# Fitting a nanobody to a Ferroplasma DUF167 protein

The starting design is a 125-residue nanobody that rests two loops, CDR2 and CDR3, against a DUF167 domain-containing protein from Ferroplasma sp. Every structure and binding outcome here is predicted, and nothing has been measured.

Target: MANYINVHVHRGKSGISPGKEWYDVYTMEPFENNRANRDIINQLSKYFNIDYRSIEIARGPTSRKKVIKIND

Starting nanobody: QVQLQESGGGLVQAGGSLRLSCAASGRTGNIKIVGWFRQAPGKEREFVAAIIWSSGSTKYVDSVKGRFTISRDNSKNTVYLEMNSLKPEDTAVYYCGAPRGIPDRLSAPDSYDYWGQGTQVTVSS

Modelled complex:
């Protein structure tokens, strides 16, 4: 079973802040290449206690506003 | 199946405090989020607070920030809502809810699948 969540990415000290309409994810990694995206997935994995392999970016891989698919 | 049961409601004077409990039973291992909502007569169920079970992260509606605290006790599968500085506007039936998975909208009641029966909180002036 898969579900989707909205993530808004910000530069800053690593952390996740749950909002009403999206989750705010903070990363010190560059927004370019896969570095920020890898960090975001790892943070979500720890935050929700789910396998990182079940998490993928469905929309917005180069955008601060992303849709995350979770196959958990 | 997951069953949720609220308790701790009652009548209190303005400025007073109450602690609500939400006890979870059944297949609780899949609970990742618990939220508190409230519903006054003639109004829709509105978001109050939520807690992410694994991380302990919390979110509150602005009107209760600094007055209400949501917390969890993993050993008892129980979530608490500590309500201080209560106002007549806080009068409502309080419900705890849990989604099956990770909700796309933490504050939306229709993102939650399991609900308790509710506990009445009445704040008199």
């Amino acid at each position: 079973m898969a579900n989707y969540i909205n993530v808004h990415v910000h530069r800053g000290k690593s952390g996740i802040s749950p909002g009403k309409e999206w989750y705010d994810v903070y990363t010190m990694e560059p927004f370019e290449n896969n570095r920020a995206n890898r960090d975001i997935i790892n943070q979500l994995s720890k935050y929700f206690n789910i396998d990182y392999r079940s998490i993928e970016i469905a929309r917005g891989p180069t955008s601060r506003k992303k849709v995350i698919k979770i196959n958990d | 199946q997951v069953q949720l049961q609220e308790s701790g409601g009652g009548l209190v004077q303005a400025g007073g405090s109450l602690r609500l409990s939400c006890a979870a039973s059944g297949r609780t291992g899949n609970i990742k989020i618990v939220g508190w909502f409230r519903q006054a007569p003639g109004k829709e169920r509105e978001f109050v607070a939520a807690i992410i079970w694994s991380s302990g992260s919390t979110k509150y509606v602005d009107s209760v920030k600094g007055r209400f605290t949501i917390s969890r006790d993993n050993s008892k599968n129980t979530v608490y809502l500590e309500m201080n500085s209560l106002k007549p506007e806080d009068t409502a039936v309080y419900y705890c809810g849990a989604p099956r998975g990770i909700p796309d909208r933490l504050s939306a009641p229709d993102s939650y699948d399991y609900w308790g029966q509710g506990t009445q909180v009445t704040v008199s002036s």

Numbering is sequential along each chain rather than by an antibody scheme. In CDR2, Ile52 lies against the target's helical Tyr47 and Phe48, Ser54 hydrogen-bonds to the Tyr47 backbone, and Ser55 and Ser57 touch Tyr47, the latter with a hydrogen bond. In CDR3, the backbones of Ile102 and Pro103 hydrogen-bond to target strand residues Asn3 and Tyr23, while Arg105 and Leu106 meet target Glu21 and Pro18.

All replacements are in the nanobody. Each mutant is built from, and compared with, the incumbent, the best design so far.

## The CDR2 and CDR3 footprint

Q: Lys59Trp/Arg105Lys/Leu106Glu would impair predicted recognition of the target. True?

A: True, the prediction worsens. No reliable pose emerges, so the new contacts are unknown. Leu106 covers target Pro18, a nonpolar ring that probably suits glutamate poorly, though the bulk added at 59 or the change beside target Glu21 could also matter.

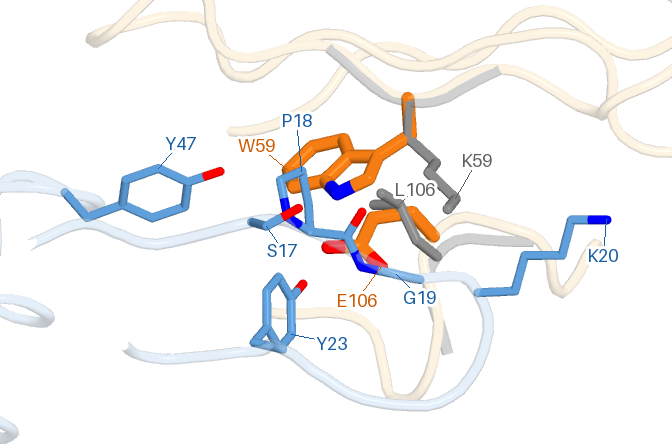
Leu106Glu and Lys59Trp laid onto the earlier pose near target Pro18, Gly19 and Lys20, with old side chains gray, new ones orange and target residues blue. In every panel, a dashed line is a polar contact in that particular model; the description keeps to bonds found in a majority of the models.

Q: What is the expected binding outcome of Ser55Phe/Ser57Gly?

A: Probably diminished binding, with no dependable placement. Both serines touch target Tyr47. Glycine has no hydroxyl to offer it, and phenylalanine may crowd the spot.

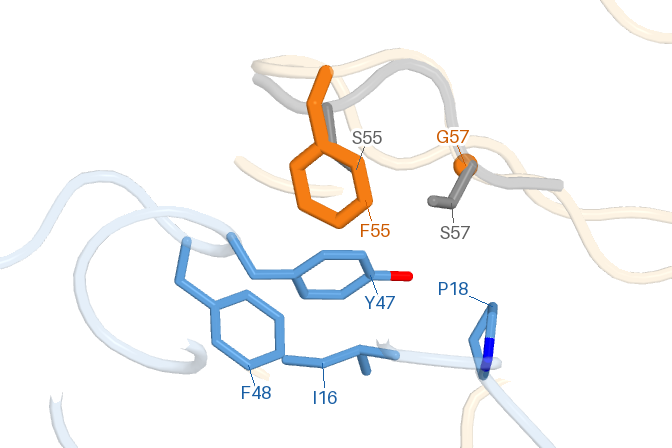
Ser55Phe and Ser57Gly laid onto the earlier pose near target Tyr47 and Phe48.

Q: True or false: Ile52Phe/Arg105Phe is predicted to bind less tightly than the incumbent.

A: True, it is, and its position is uncertain. A rigid ring may not fit where Ile52 meets target Tyr47 and Phe48, and the second ring removes a positive charge beside target Glu21.

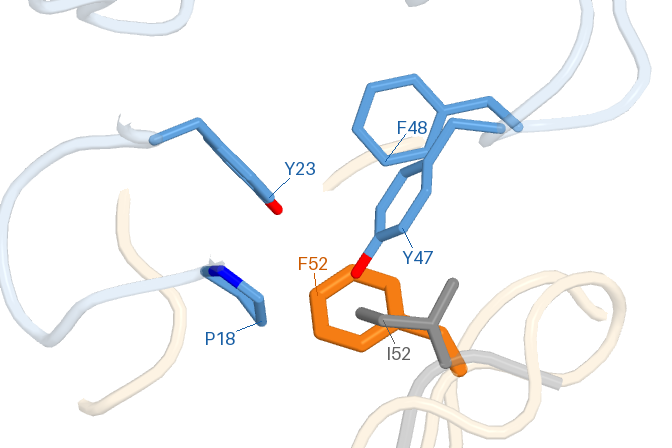
Ile52Phe near target Tyr23, Tyr47 and Phe48.

Q: Would Ser55Thr/Ile102Asn/Asp104Leu be preferred over the incumbent in the predictions?

A: No, the incumbent is expected to bind better. The mutant has no clear pose. Polar asparagine seems a poor substitute for Ile102 against target Phe48, but its effect cannot be separated from the other two.

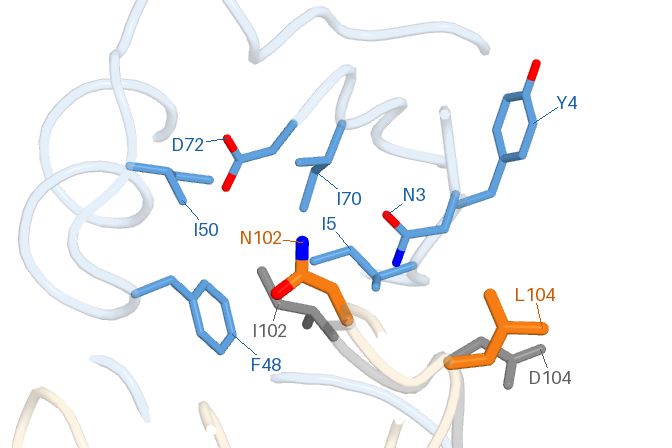
Ile102Asn and Asp104Leu laid onto the earlier pose near target Asn3, Ile5 and Phe48.

Q: Does Ile102His/Arg105Tyr compromise predicted recognition?

A: Yes, the prediction is poorer, and the mutant cannot be placed reliably. It puts a polar group in place of Ile102 and removes the charge near target Glu21; either may be costly.

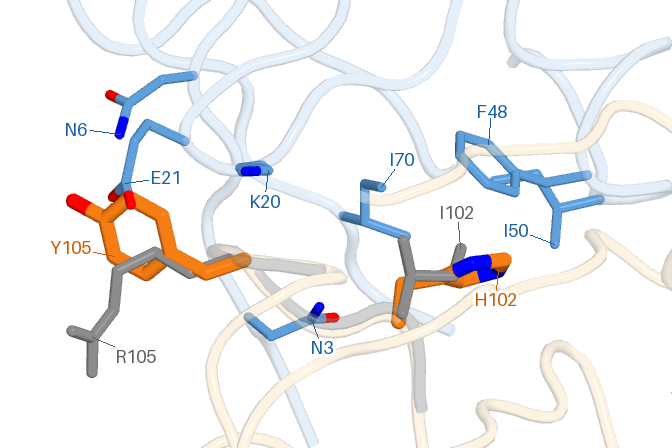
Arg105Tyr and Ile102His laid onto the earlier pose near target Glu21 and Phe48.

## Around the target's helix and Pro18

Q: Ser54Ala/Asp110Glu would impair predicted recognition. True?

A: Not true; the prediction improves greatly, and this mutant becomes the incumbent. Ala54 gives up serine's hydrogen bond to the target Tyr47 backbone and nestles against target Phe48 and Asn49. Lys59 gains a hydrogen bond to the target Gly19 backbone, and Ile102 and Asp104 reach target Ile5.

Position 110 has no lasting target contact before or after, so the methyl group at 54 is the likelier cause, although neither replacement is tested alone. A hydrogen bond must pay for the water it displaces, and a snug nonpolar contact can be worth more.

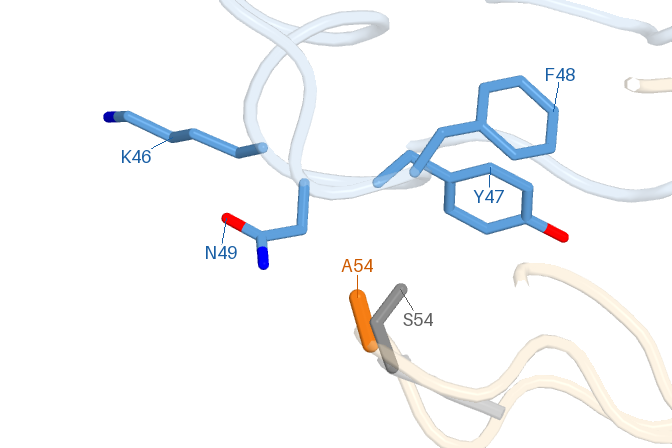
Ser54Ala beside target Tyr47, Phe48 and Asn49.

Q: What is the expected binding outcome of Ser57Met/Arg105Ile?

A: Probably much weaker binding. Met57 touches target Pro18 and Tyr47 but loses the hydrogen bond to Tyr47. Ile105 still meets target Glu21, without a complementary charge. Contact alone apparently does not replace polar partnership.

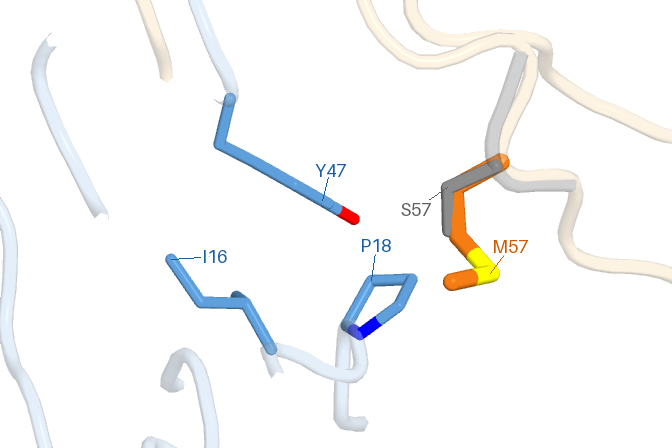
Ser57Met near target Ile16, Pro18 and Tyr47.

Q: True or false: Lys59Leu/Arg105His is predicted to bind less tightly than the incumbent.

A: False; predicted binding is roughly equal, and the incumbent stays. Leu59 trades lysine's hydrogen bond to the target Gly19 backbone for packing against target Gly19 and Lys20, while His105 stays against target Glu21. Ile102 leaves target Ile5 and Tyr23 for Ile70, and Asp104 gains a backbone-to-backbone hydrogen bond with target Glu21. Gains and losses seem to cancel.

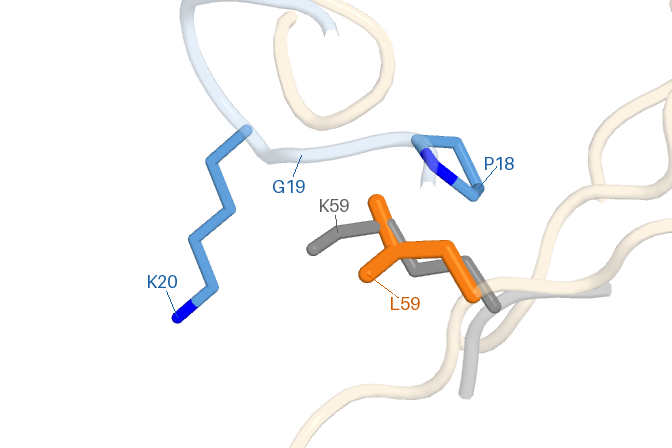
Lys59Leu beside target Pro18, Gly19 and Lys20.

Q: Would Ser55Asn/Ile102Phe/Pro103Arg be preferred over the incumbent in the predictions?

A: No, the incumbent is expected to bind better. Asn55 adds a hydrogen bond to the target Tyr47 backbone, Phe102 shifts from target Ile5 and Tyr23 toward Ile50, Ile70 and Asp72, and Arg103 keeps the backbone bond to target Tyr23. Arg105 even gains a salt bridge to target Glu21.

However, Lys32 in CDR1 and Ala54 lose their contacts with target Asn49, and Lys59 loses its bond to target Gly19. The larger side chains may be nudging the other loops out of place.

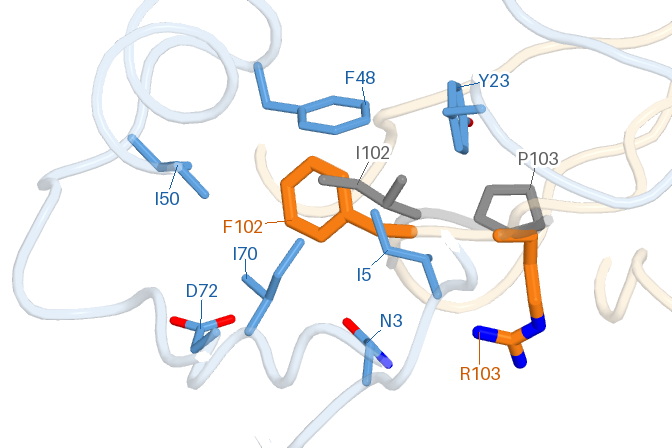
Ile102Phe and Pro103Arg near target Tyr23, Phe48, Ile50 and Ile70.

## The target's strands and the Asn49 loop

Q: Does Ile52Phe/Ser57Trp/Asp104Gln compromise predicted recognition?

A: Yes, the prediction falls sharply, with no trustworthy pose. Two large rings may crowd target Tyr47. In the incumbent, Asp104 hydrogen-bonds to both the side chain and backbone of target Asn6, an arrangement that longer, neutral glutamine may not reproduce.

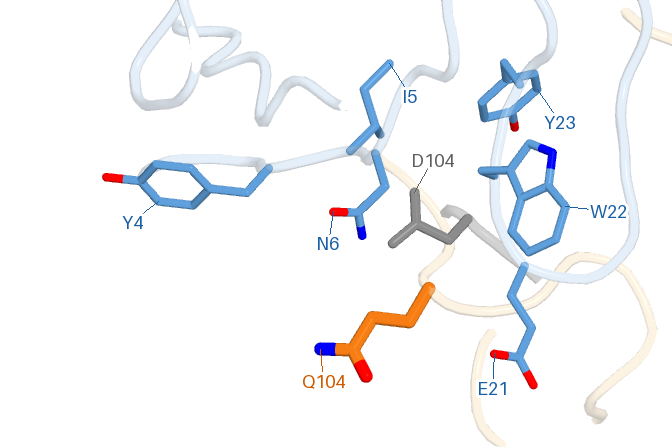
Asp104Gln laid onto the earlier pose near target Ile5, Asn6 and Glu21.

Q: Ile102Ser/Asp104Glu would impair predicted recognition. True?

A: True, the predicted loss is large, and the pose is unresolved. Serine is too small and polar to mimic Ile102 among target Ile5, Tyr23 and Phe48. Glutamate keeps the charge at 104, but its extra carbon may spoil the approach to target Asn6.

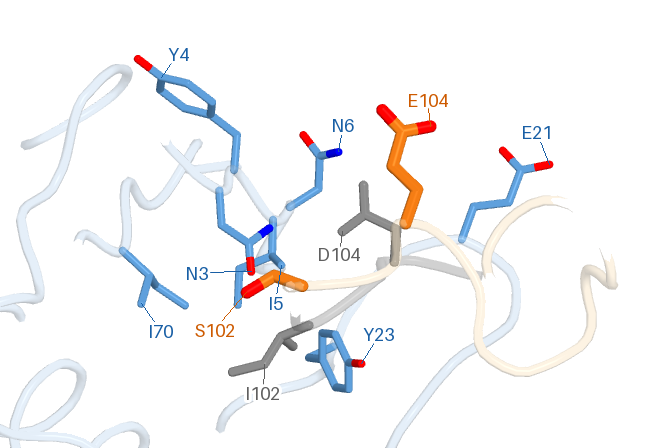
Ile102Ser and Asp104Glu laid onto the earlier pose near target Ile5, Asn6 and Tyr23.

Q: What is the expected binding outcome of Lys32Ser/Arg105Trp?

A: Probably greatly diminished binding, without a settled pose. Lys32 hydrogen-bonds to the target Asn49 backbone and forms a salt bridge with target Asp72, both likely beyond serine's reach. Tryptophan also removes the positive charge beside target Glu21.

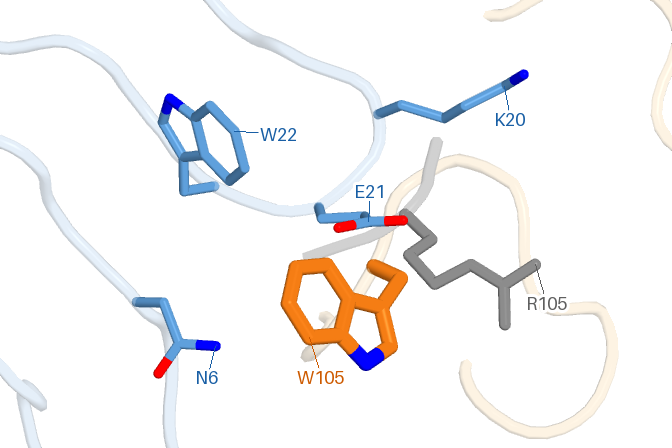
Arg105Trp near target Lys20, Glu21 and Trp22.

Q: True or false: Lys32Met/Ser57Met is predicted to bind less tightly than the incumbent.

A: True, by a wide predicted margin, and no convincing complex appears. Methionine approaches lysine's length but lacks its charged amine, and at 57 it lacks the hydroxyl that meets target Tyr47. Either loss could be responsible.

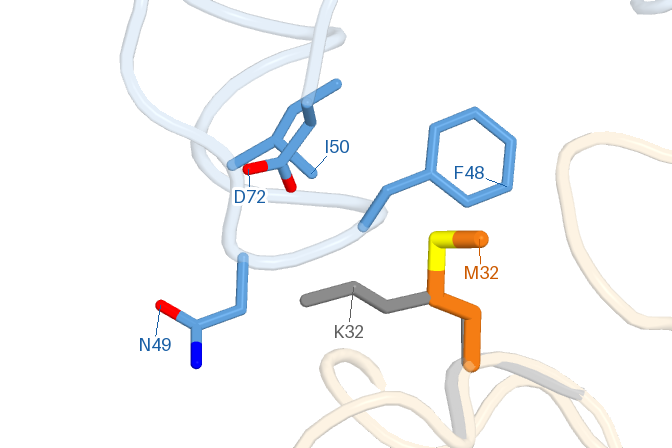
Lys32Met laid onto the earlier pose near target Asn49 and Asp72.

Q: Would Ile52Leu/Ser55Asp/Ile102Phe be preferred over the incumbent in the predictions?

A: No, the incumbent is expected to bind far better. The mutant's placement is unclear. Both isoleucines touch target Phe48, so their shape may matter as much as their hydrophobicity. The new charge at 55, beside target Tyr47, is another suspect.

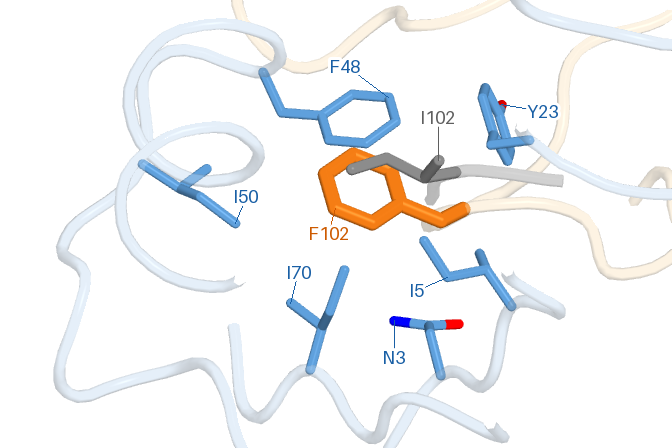
Ile102Phe near target Ile5, Phe48, Ile50 and Ile70.

Q: Does Ala54Ser/Asp104Val/Arg105Tyr compromise predicted recognition?

A: Yes, the prediction is much worse. Ser54 recovers its bond to the target Tyr47 backbone in place of alanine's packing. Val104 only grazes the target and loses the hydrogen bonds to target Asn6, while Tyr105 lies uncharged against target Lys20 and Glu21. Lys59 also lets go of target Gly19. Any of the three replacements may contribute.

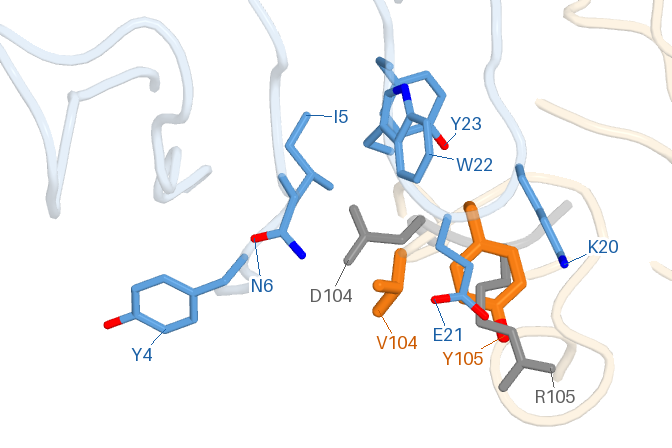
Asp104Val and Arg105Tyr near target Asn6, Lys20 and Glu21.

## Target Tyr47 and the target's N-terminus

Q: Ser57Asp/Pro103Ile would impair predicted recognition. True?

A: Not true; the prediction improves, and this mutant becomes the incumbent. Asp57 preserves the hydrogen bond to target Tyr47, and Ile103 preserves the backbone bond to target Tyr23. Lys59 gains a bond to the target Lys20 backbone. Ile102 picks up target Ile50 and Ile70, while losing its contact with Tyr23 and its bond to Asn3.

The replaced residues' own contacts do not explain the gain. Removing proline's ring may let CDR3 settle differently.

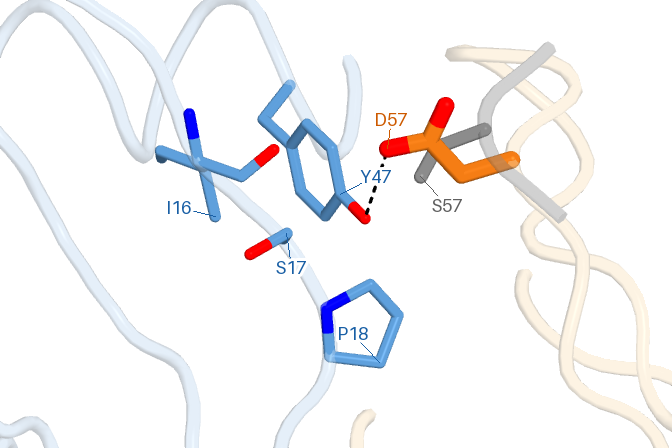
Ser57Asp near target Pro18 and Tyr47.

Q: What is the expected binding outcome of Asp57Ser/Thr58Ala/Gly101Arg?

A: Probably improved binding, and all three replacements pass into the new incumbent. Ser57 keeps the hydrogen bond to target Tyr47, and Ala58 just brushes target Pro18, where threonine had no lasting contact. Gly101 hardly reaches target Asn3, whereas Arg101 lies along both Met1 and Asn3 of the target.

Ile102 regains its backbone bond to target Asn3, and Lys59 packs against target Pro18. Arginine's reach is a plausible contributor, though it is not isolated.

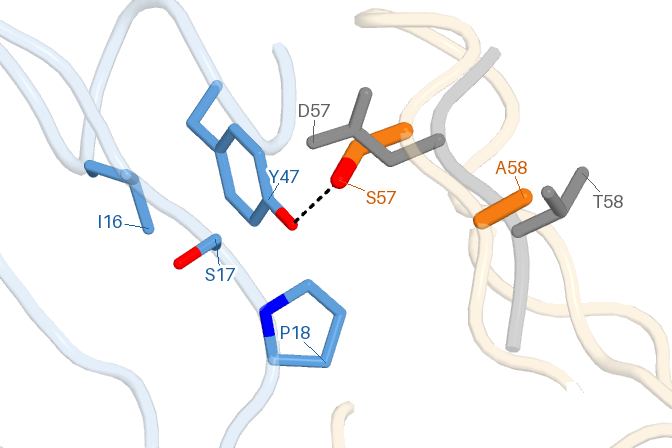
Asp57Ser and Thr58Ala near target Ser17, Pro18 and Tyr47.

Q: True or false: Ser57Val/Arg101Ser is predicted to bind less tightly than the incumbent.

A: True, predicted binding weakens. Val57 touches target Pro18 and Tyr47 but, like methionine, forfeits the hydrogen bond. Ser101 still meets target Asn3 but falls short of Met1.

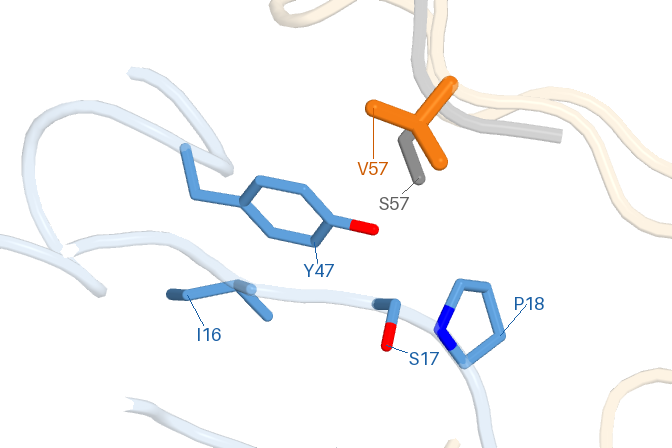
Ser57Val near target Ile16, Pro18 and Tyr47.

Q: Would Ala54Tyr/Arg101Gly be preferred over the incumbent in the predictions?

A: No, the incumbent is expected to bind much better. Tyr54 meets the same target residues as alanine, Phe48 and Asn49, while Gly101 loses target Met1 and only skims Asn3. The bonds from Lys59 to target Lys20 and from Ile102 to target Asn3 disappear. Excess bulk at 54, lost support at 101, or both may loosen the fit.

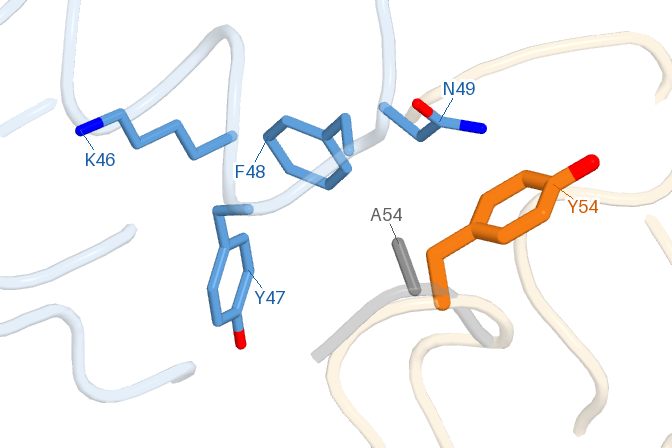
Ala54Tyr beside target Tyr47, Phe48 and Asn49.

## What this target wants

The best design overall carries Ser54Ala/Thr58Ala/Gly101Arg/Pro103Ile/Asp110Glu. It is predicted to bind far better than the start, with a confidently modelled interface.

Final nanobody: QVQLQESGGGLVQAGGSLRLSCAASGRTGNIKIVGWFRQAPGKEREFVAAIIWASGSAKYVDSVKGRFTISRDNSKNTVYLEMNSLKPEDTAVYYCGAPRRIIDRLSAPESYDYWGQGTQVTVSS

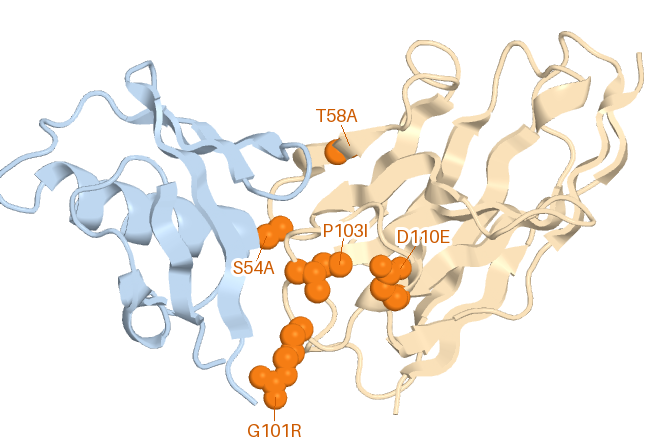
The whole final complex, with the target pale blue, the nanobody pale orange and side chains that differ from the start as orange spheres.

Every mutant combines replacements, so preferences at single positions are inferences. Against the target's Tyr47 and Phe48, the predictions favor compact CDR2 residues: Ile52, Ala54, Ser55 and a short hydrogen-bonding side chain at 57, either serine or aspartate.

In CDR3, they favor Ile102 among target Ile5, Phe48, Ile50 and Ile70, and Asp104 for its hydrogen bonds to target Asn6. Arg101 reaches the target's N-terminus, Ile103 holds target Tyr23 through its backbone, and Leu106 covers target Pro18.

At the edges, they favor long, positive side chains: Lys32 for the target Asn49 backbone, Lys59 for the target Gly19 and Lys20 backbones, and Arg105 for a salt bridge with target Glu21. Leu59 together with His105 is tolerated.

The predictions argue against aromatic bulk in CDR2, nonpolar residues at 57 or 105, polar or aromatic residues at 102, and giving up Lys32 or Asp104.